# How does a nanobody fit a Demequina lutea regulator?

The surface this nanobody covers is mostly helical, with small and branched hydrophobic side chains lying among acidic and polar ones. It belongs to a transcriptional regulator from Demequina lutea, and the sequence shown may be one domain of that protein.

Target: MGILTVTHQARRADFTYLRDALGLTAGNLSQHLTVLEDAGLITVEKGYEGKRARTWVQLTRDGKQALRDEIATLKSLIGTIDGA

Starting nanobody: EVQLVESGGGLVQPGGSLRLSCAASGVTSSIDIMGWFRQAPGKGREFVATHARFRSGSRTNYADSVKGRFTISRDNAGNSVYLQMNSLRAEDTAVYYCLFYDLSLISADDPSLYWGQGTQVTVSS

Predicted starting complex, target first:
Amino acid sequence: MGILTVTHQARRADFTYLRDALGLTAGNLSQHLTVLEDAGLITVEKGYEGKRARTWVQLTRDGKQALRDEIATLKSLIGTIDGA
Amino acid sequence: EVQLVESGGGLVQPGGSLRLSCAASGVTSSIDIMGWFRQAPGKGREFVATHARFRSGSRTNYADSVKGRFTISRDNAGNSVYLQMNSLRAEDTAVYYCLFYDLSLISADDPSLYWGQGTQVTVSS
């Protein structure tokens, strides 16, 4: 879920930015992105900035919905902890 | 910690059918993805099908190569996923892996992505 949050805040996140922000290995992050893309929660666009390969990640409508659902879950959980 | 147990693989003739099952234990999320990837000899893992569940609904996705032949489904508890494979072809021969991806922001354990051990599907006359 950290991937969806960081990507949403950046509107469009670079692979290296995600890797560093989340503390993941490149291989680990790549596996996460593949699953998320195949589930329809993100789009992954590959290209170049000069000669340097760049990978860009954005949330789909379904990805934004998944993030909203999780935020609602966290708000409910926080309310429970505060009420205890 | 999530554990995945796959079953249902085997040897089948072209045009035949198989039903794969994957049972997840240790699931505490209600927002997640379950699904299937496959790996043929000498190839990388290939997407087959996913079932993503949210509070507001669910979404299934399929690889183009399996659309209309394979159907992913999930039991009401959400802890088992199934892949009904019809009209099987030789190119469907692969090890099929179940996956579980926790979409919750609160996770007691890392990683959020789990794989099963794989089940062999062989389509041969």
């Amino acid at each position: 879920m950290g991937i969806l949050t960081v990507t949403h805040q950046a509107r469009r996140a670079d692979f290296t930015y995600l890797r560093d922000a989340l503390g993941l290995t490149a291989g680990n992050l790549s596996q996460h992105l593949t699953v998320l893309e195949d589930a329809g929660l993100i789009t992954v666009e590959k290209g170049y900035e000069g000669k340097r390969a760049r990978t860009w990640v954005q949330l789909t409508r379904d990805g934004k919905q998944a993030l909203r659902d999780e935020i609602a879950t966290l708000k409910s959980l926080i309310g429970t902890i505060d009420g205890a | 910690e999530v554990q995945l147990v796959e079953s249902g693989g085997g040897l089948v003739q072209p045009g035949g059918s198989l039903r794969l099952s994957c049972a997840a234990s240790g699931v505490t999320s209600s927002i997640d993805i379950m699904g299937w990837f496959r790996q043929a000899p000498g190839k990388g893992r290939e997407f087959v099908a996913t079932h993503a569940r949210f509070r507001s609904g669910s979404r299934t996705n399929y690889a183009d190569s399996v659309k209309g032949r394979f159907t992913i489904s999930r039991d009401n508890a959400g802890n088992s996923v199934y892949l009904q494979m019809n009209s099987l072809r030789a190119e469907d021969t692969a090890v099929y892996y179940c996956l579980f991806y926790d979409l919750s922001l609160i996770s007691a354990d890392d990683p959020s992505l789990y794989w099963g051990q794989g089940t062999q599907v062989t389509v041969s006359s």

Residues are numbered sequentially along each chain, without an antibody numbering scheme. All structures and effects here are computed, with predicted complexes judged at their interface and nothing measured. Each variant is built on and compared with the incumbent, the best design so far, and every change is in the binder.

## 1. What does Phe54His/Ser56Asn/Leu105Ile/Ile106Val do?

Predicted affinity falls sharply, and the variant cannot be placed reliably on the target. In the incumbent's CDR2, Phe54 rests against target Leu41 and Ala66, while Ser56 hydrogen-bonds to target Gln65 and Asp69. In CDR3, Leu105 and Ile106 both meet target Leu74. Disturbing both loops may be too much, but no single change can be blamed.

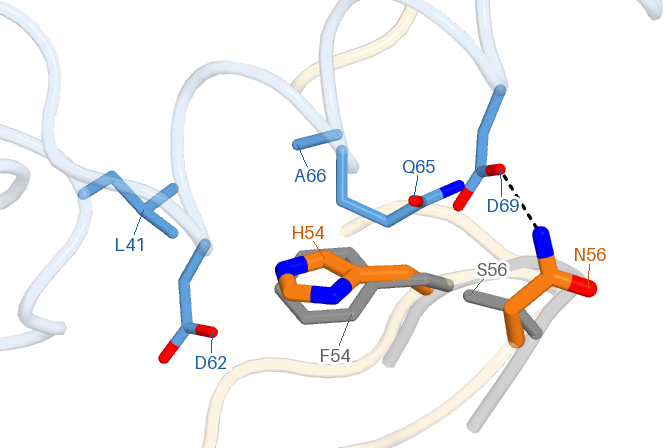
Phe54His and Ser56Asn near target Leu41, Gln65, Ala66 and Asp69, with old side chains in gray, new ones in orange and target residues in blue. The close-ups each come from a single predicted structure, whose polar contacts are dashed; a bond that most other predictions lack is treated as absent in the text.

## 2. How does Tyr101Leu fare?

Computed binding goes down. Tyr101 in CDR3 lies against target His32, Val35 and Leu36 and hydrogen-bonds to the histidine. Leucine keeps the two aliphatic neighbors but loses His32, which probably explains the cost in this setting.

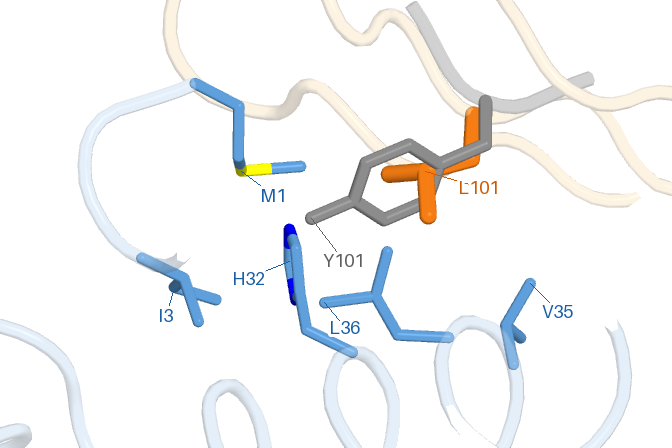
Tyr101Leu with target His32, Val35 and Leu36.

## 3. What happens with Arg55Leu?

Predicted affinity holds roughly level, so the incumbent stays. Leucine at this CDR2 position gives up arginine's hydrogen bond to target Thr73, while keeping both the contact and the backbone hydrogen bond with target Asp69. The positive charge appears dispensable, even beside an acid.

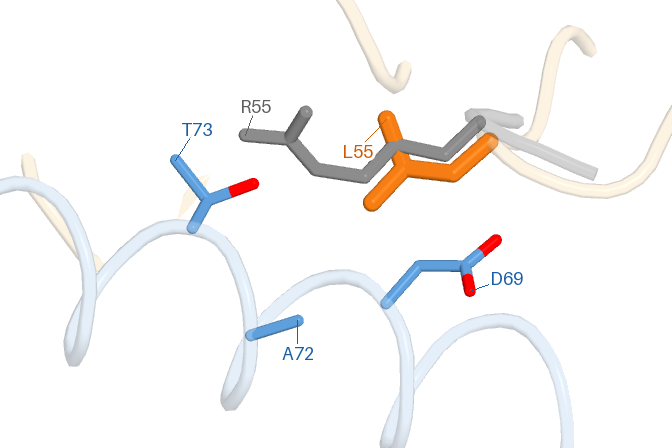
Arg55Leu beside target Asp69, Ala72 and Thr73.

## 4. What comes of Phe54Ala/Ile106Trp?

Computed binding drops steeply, with no trustworthy complex to inspect. Alanine removes the ring that covered target Leu41 and Ala66, and tryptophan adds considerable bulk where Ile106 met target Leu74. A cavity, crowding or both could be responsible.

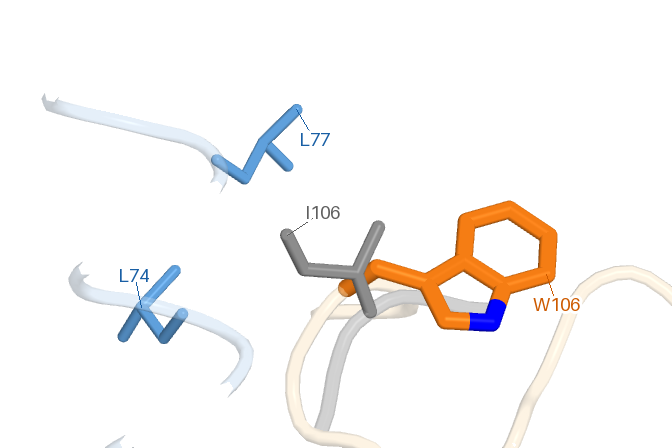
Ile106Trp near target Leu74 and Leu77.

## 5. Where does Ser56Tyr/Ile106Ala lead?

Predicted affinity is essentially unchanged, and neither change is kept. Tyr56 only grazes target Asp69, without serine's hydrogen bonds to that residue and Gln65. Ala106 no longer reaches target Leu74. Losing these contacts at so little cost suggests that neither position is a main anchor.

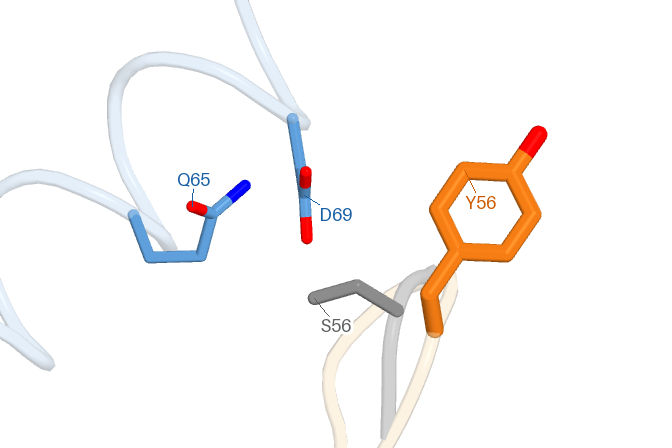
Ser56Tyr beside target Gln65 and Asp69.

## 6. What is the effect of Ile33Ala/Arg55Ser/Tyr101Leu/Ile106Phe?

Computed binding goes down a long way, and the binder's position becomes uncertain. The changes shrink Ile33 in CDR1, which touched target Ala39, and Arg55, which lay along target Asp69, while enlarging the residue next to target Leu74. Tyr101Leu was already costly alone, but its share of this larger loss is unknown.

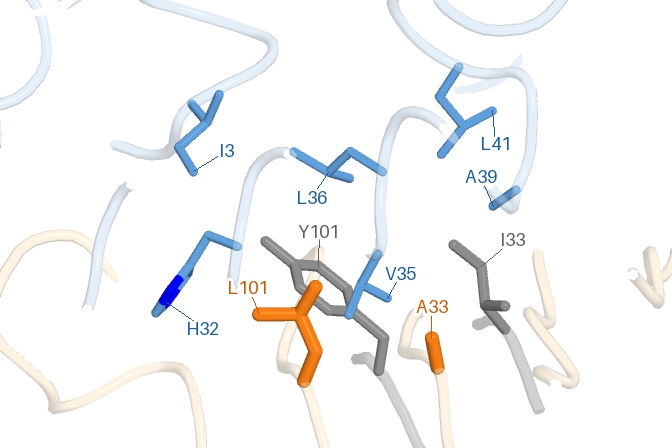
Tyr101Leu and Ile33Ala with target His32, Val35, Leu36 and Ala39.

## 7. How does Arg59Glu/Leu105Tyr/Ile106Val/Leu113Tyr compare?

Predicted affinity falls heavily, and no dependable binding arrangement emerges. Arg59 in CDR2 formed a salt bridge with target Asp62, so glutamate there would bring like charges together. Larger tyrosines also replace Leu105, by target Met1, Glu70 and Leu74, and Leu113, by target Gln31 and Val35. Repulsion and crowding are both plausible causes.

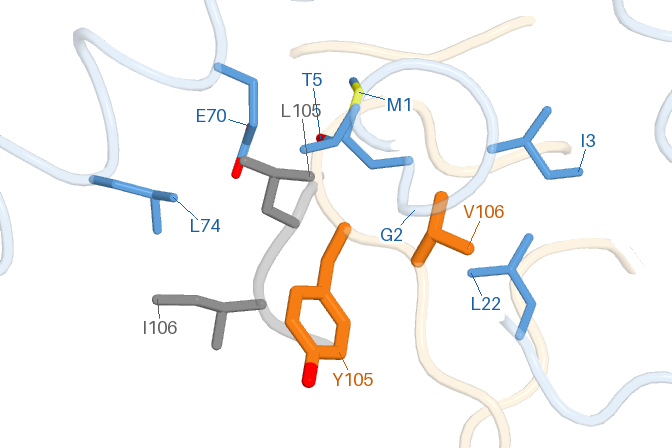
Leu105Tyr and Ile106Val near target Met1, Glu70 and Leu74, with the variant laid onto the earlier design's pose.

## 8. What does Arg55Lys do?

Computed binding stays about where it was, and arginine remains. Lysine reproduces its contacts, lying along target Asp69, bonding to it through the backbone and hydrogen-bonding to target Thr73. One long, basic side chain seems to stand in for the other.

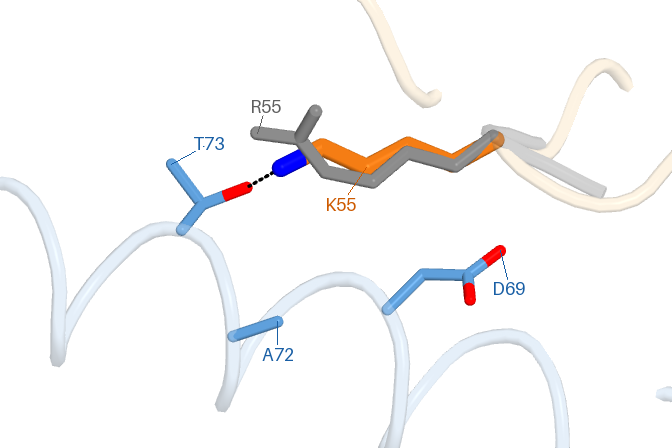
Arg55Lys beside target Asp69, Ala72 and Thr73.

## 9. What happens with Ala52Val/Ser107Gly?

Predicted affinity rises, and this variant becomes the incumbent. Ala52 in CDR2 had no lasting contact, whereas valine reaches target Ala39 and Leu41. Binder Phe54 trades target Leu41 for Asp62 and Gln65, binder Arg55 gains target Ala72, and binder Ser56 loses its bonds to target Asp69.

Filling a small hydrophobic gap is the likeliest explanation. Position 107 in CDR3 stays clear of the target, but glycine could help indirectly through loop flexibility.

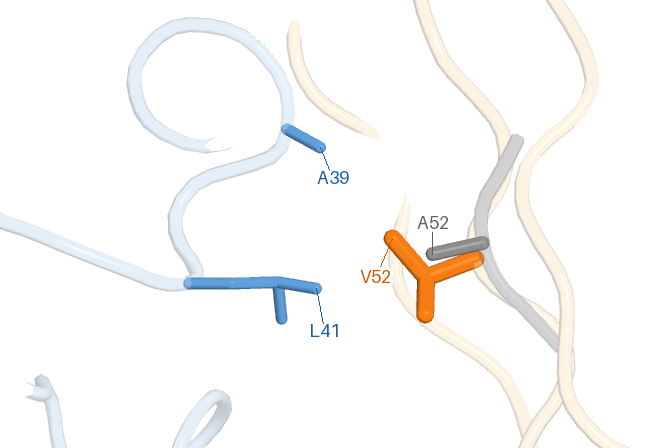
Ala52Val with target Ala39 and Leu41.

## 10. How does Val52Ser/Tyr101Asp/Leu105Ser/Ile106Phe fare?

Computed binding goes down sharply. The binder shifts on the target, with Ser52 only brushing target Ala39 and Leu41, and Ser105 losing leucine's hold on target Met1 and Glu70. Asp101 still bonds to target His32 but misses Leu36, while Phe106 moves from target Leu74 to Ile3, Leu24 and His32. The new contacts apparently cannot make up for the lost hydrophobic ones.

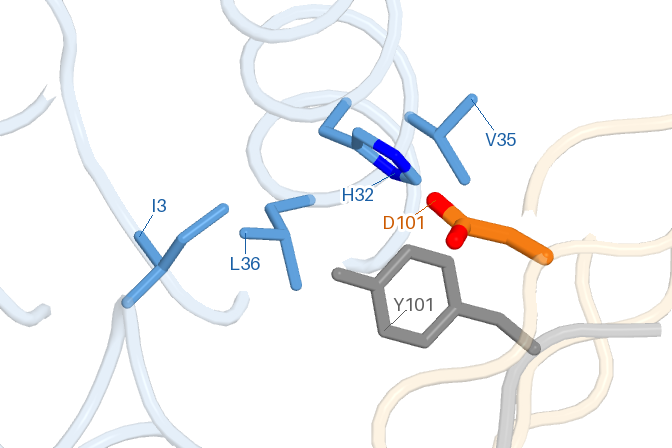
Tyr101Asp with target Ile3, His32, Val35 and Leu36.

## 11. What comes of Ile31Asn/Tyr101Ser/Ser104Lys/Leu113Gln?

The result is a large fall in predicted affinity. Asn31 in CDR1 gains a hydrogen bond to target Glu70, but Ser101 keeps only a faint touch on target Val35, and Gln113 leaves target Gln31 and Val35 for His32. Lys104 finds no partner. Although binder Leu99 now meets target Val35, thinner hydrophobic cover there may account for the loss.

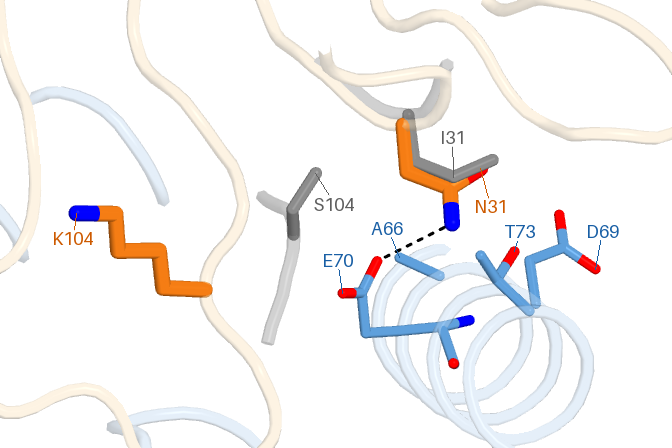
Ile31Asn and Ser104Lys near target Asp69, Glu70 and Thr73.

## 12. Where does Val52Ser/Tyr101Leu/Gly107Asn/Ala108Ser lead?

Computed binding drops far below the incumbent's, and the complex is too uncertain to read. Serine removes the hydrophobic side chain that met target Ala39 and Leu41, and leucine cannot make tyrosine's bond to target His32. Positions 107 and 108 had no regular partners, though changing them could reshape CDR3.

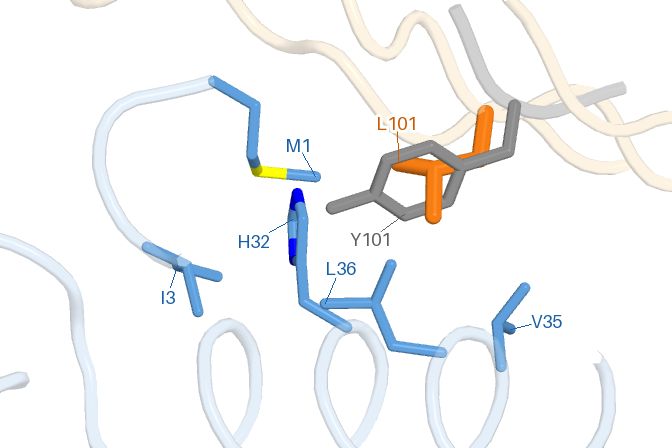
Tyr101Leu near target Met1, His32, Val35 and Leu36.

## 13. What is the effect of Leu113Ser?

Predicted affinity falls. Leu113 in CDR3 leaned on target Gln31 and Val35, and the short, polar serine reaches neither. Binder Leu99 picks up contact with the valine without making good the loss. Because this change stands alone, it is direct evidence that the leucine contributes, probably by burying hydrophobic surface.

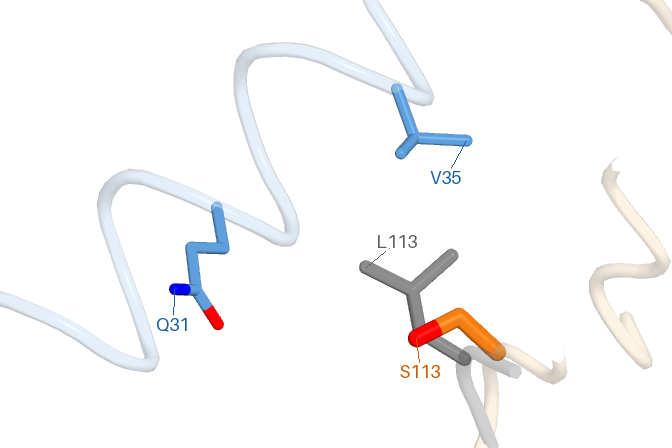
Leu113Ser beside target Gln31 and Val35.

## 14. How does Phe54Ser/Arg59Lys compare?

Computed binding goes down markedly. Lys59 preserves the salt bridge to target Asp62, whereas Ser54 exchanges the ring's broad contact with target Asp62, Gln65 and Ala66 for a hydrogen bond to Asp69. Binder residue 55 also loses its backbone bond to that aspartate, although binder Ser56 gains a bond there. The missing ring is the likelier cause, but it was not tested separately.

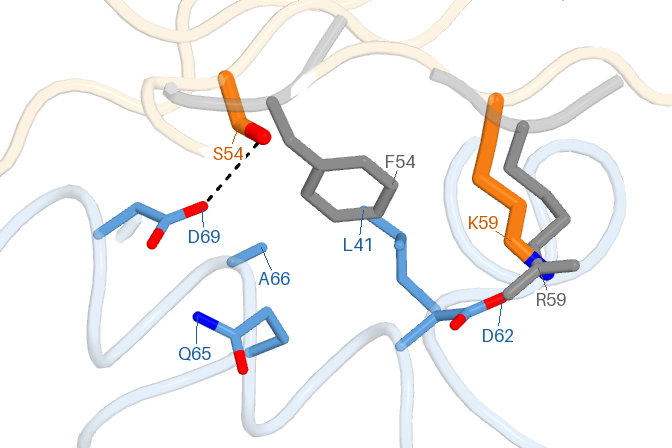
Phe54Ser and Arg59Lys with target Asp62, Gln65, Ala66 and Asp69.

## 15. What does Ser30Tyr do?

Predicted affinity hardly moves, and serine stays. Ser30 in CDR1 only skims target Thr73, and tyrosine forms no lasting contact. A larger side chain seems to offer little at this edge of the interface.

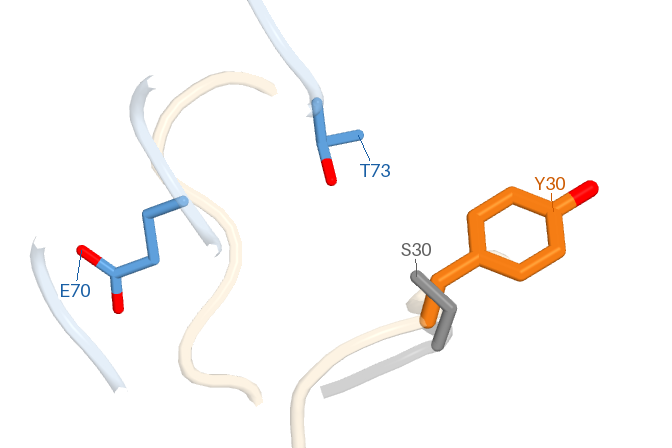
Ser30Tyr near target Glu70 and Thr73.

## 16. What happens with Arg55Leu on the present incumbent?

Computed binding goes up, and leucine is carried forward. It keeps the contact and backbone bond with target Asp69 while giving up target Ala72 and Thr73, so the contacts do not explain the gain. The same change was neutral before Ala52Val/Ser107Gly, which suggests that its value depends on how the surrounding loop sits.

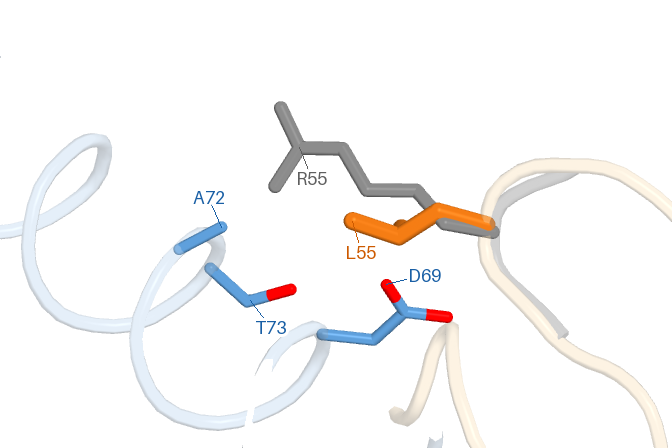
Arg55Leu with target Asp69, Ala72 and Thr73.

## 17. How does Ile31Gly/Ile33Val fare?

Predicted affinity remains much the same, so the incumbent stands. Gly31 replaces isoleucine's contacts with target Ala66, Asp69 and Glu70 by a backbone hydrogen bond to Glu70. Val33 keeps target Ala39 but loses Leu41, and binder Leu105 gains target Met1. The gains and losses may simply cancel.

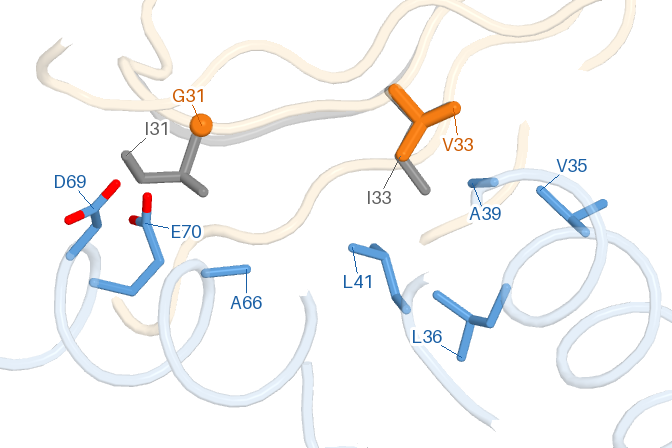
Ile33Val and Ile31Gly near target Ala39, Leu41, Asp69 and Glu70.

## 18. What comes of Ile31Gly/Ile33Val/Tyr101Leu/Pro111Arg?

Predicted affinity rises, making this the new incumbent. Gly31 and Val33 behave as in the previous variant. Leu101 loses target His32 but touches Met1 as well as Val35 and Leu36, while Arg111 stays off the target. Elsewhere, binder Ser30 hydrogen-bonds to target Glu70, binder Leu99 meets target Val35, and the backbones of binder Ser104 and target Met1 form a hydrogen bond.

The CDR1 pair was neutral by itself, so the CDR3 changes appear to tip the balance, perhaps by resettling that loop. Their roles cannot be separated, and Tyr101Leu alone lowered computed binding in the starting design.

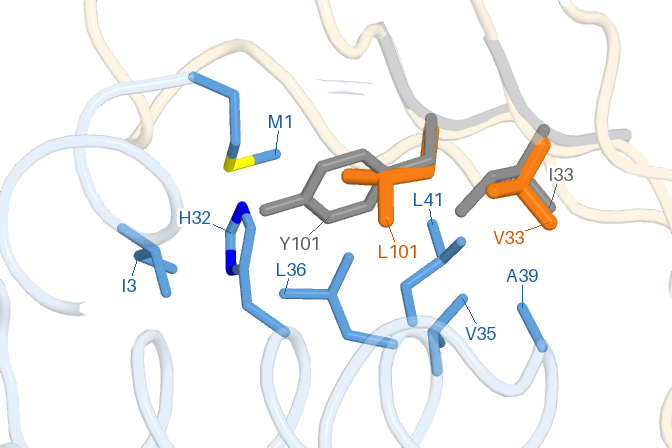
Tyr101Leu and Ile33Val with target Met1, Val35, Leu36 and Ala39.

## 19. Where does Gly31Lys/Leu113Thr lead?

Computed binding goes down steeply, leaving no credible placement of the binder. Lysine adds a long side chain where glycine's backbone bonded to target Glu70, and threonine shortens the residue that covered target Gln31, His32 and Val35. The latter echoes Leu113Ser, though either change could contribute.

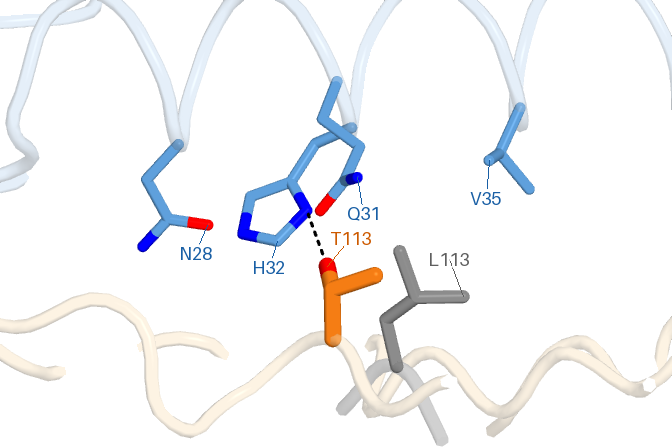
Leu113Thr near target Gln31, His32 and Val35.

## What does this target want from a binder?

The best design is variant 18, with predicted affinity far above the start and a confidently modelled interface. It carries Ile31Gly/Ile33Val/Ala52Val/Arg55Leu/Tyr101Leu/Ser107Gly/Pro111Arg.

Final nanobody: EVQLVESGGGLVQPGGSLRLSCAASGVTSSGDVMGWFRQAPGKGREFVATHVRFLSGSRTNYADSVKGRFTISRDNAGNSVYLQMNSLRAEDTAVYYCLFLDLSLIGADDRSLYWGQGTQVTVSS

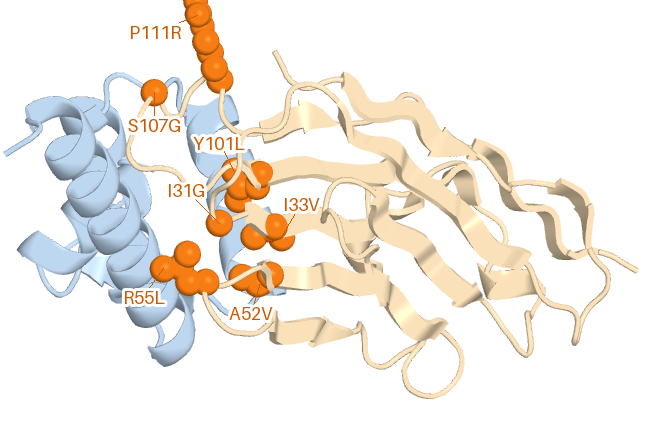
The whole final complex, with the target in pale blue, the binder in pale orange and side chains that differ from the start as orange spheres.

The predictions favor hydrophobic cover over target Val35, Leu36, Ala39 and Leu41, supplied by binder Val33, Val52, Leu99, Leu101, Leu103 and Leu113. Leucine at 113 has direct support, while the choice between leucine and tyrosine at 101 depends on the accompanying changes.

Along the target's acidic stretch, they favor a ring at binder position 54, a positive charge at 59 facing target Asp62, and leucine at 105 against target Glu70, Ile71 and Leu74, though these were only changed in combinations. Binder Leu55 and Gly31 bond to target Asp69 and Glu70 through their backbones and need no charge. Binder Asp109 against the target's N-terminus and framework Phe37 and Phe47 against target Asp38 also form part of the interface, but were never varied.

The predictions argue against small or polar replacements at binder positions 52, 54, 101, 105 and 113, and against an acid facing target Asp62. Wherever a variant traded hydrophobic cover at those positions for a new hydrogen bond, computed binding went down.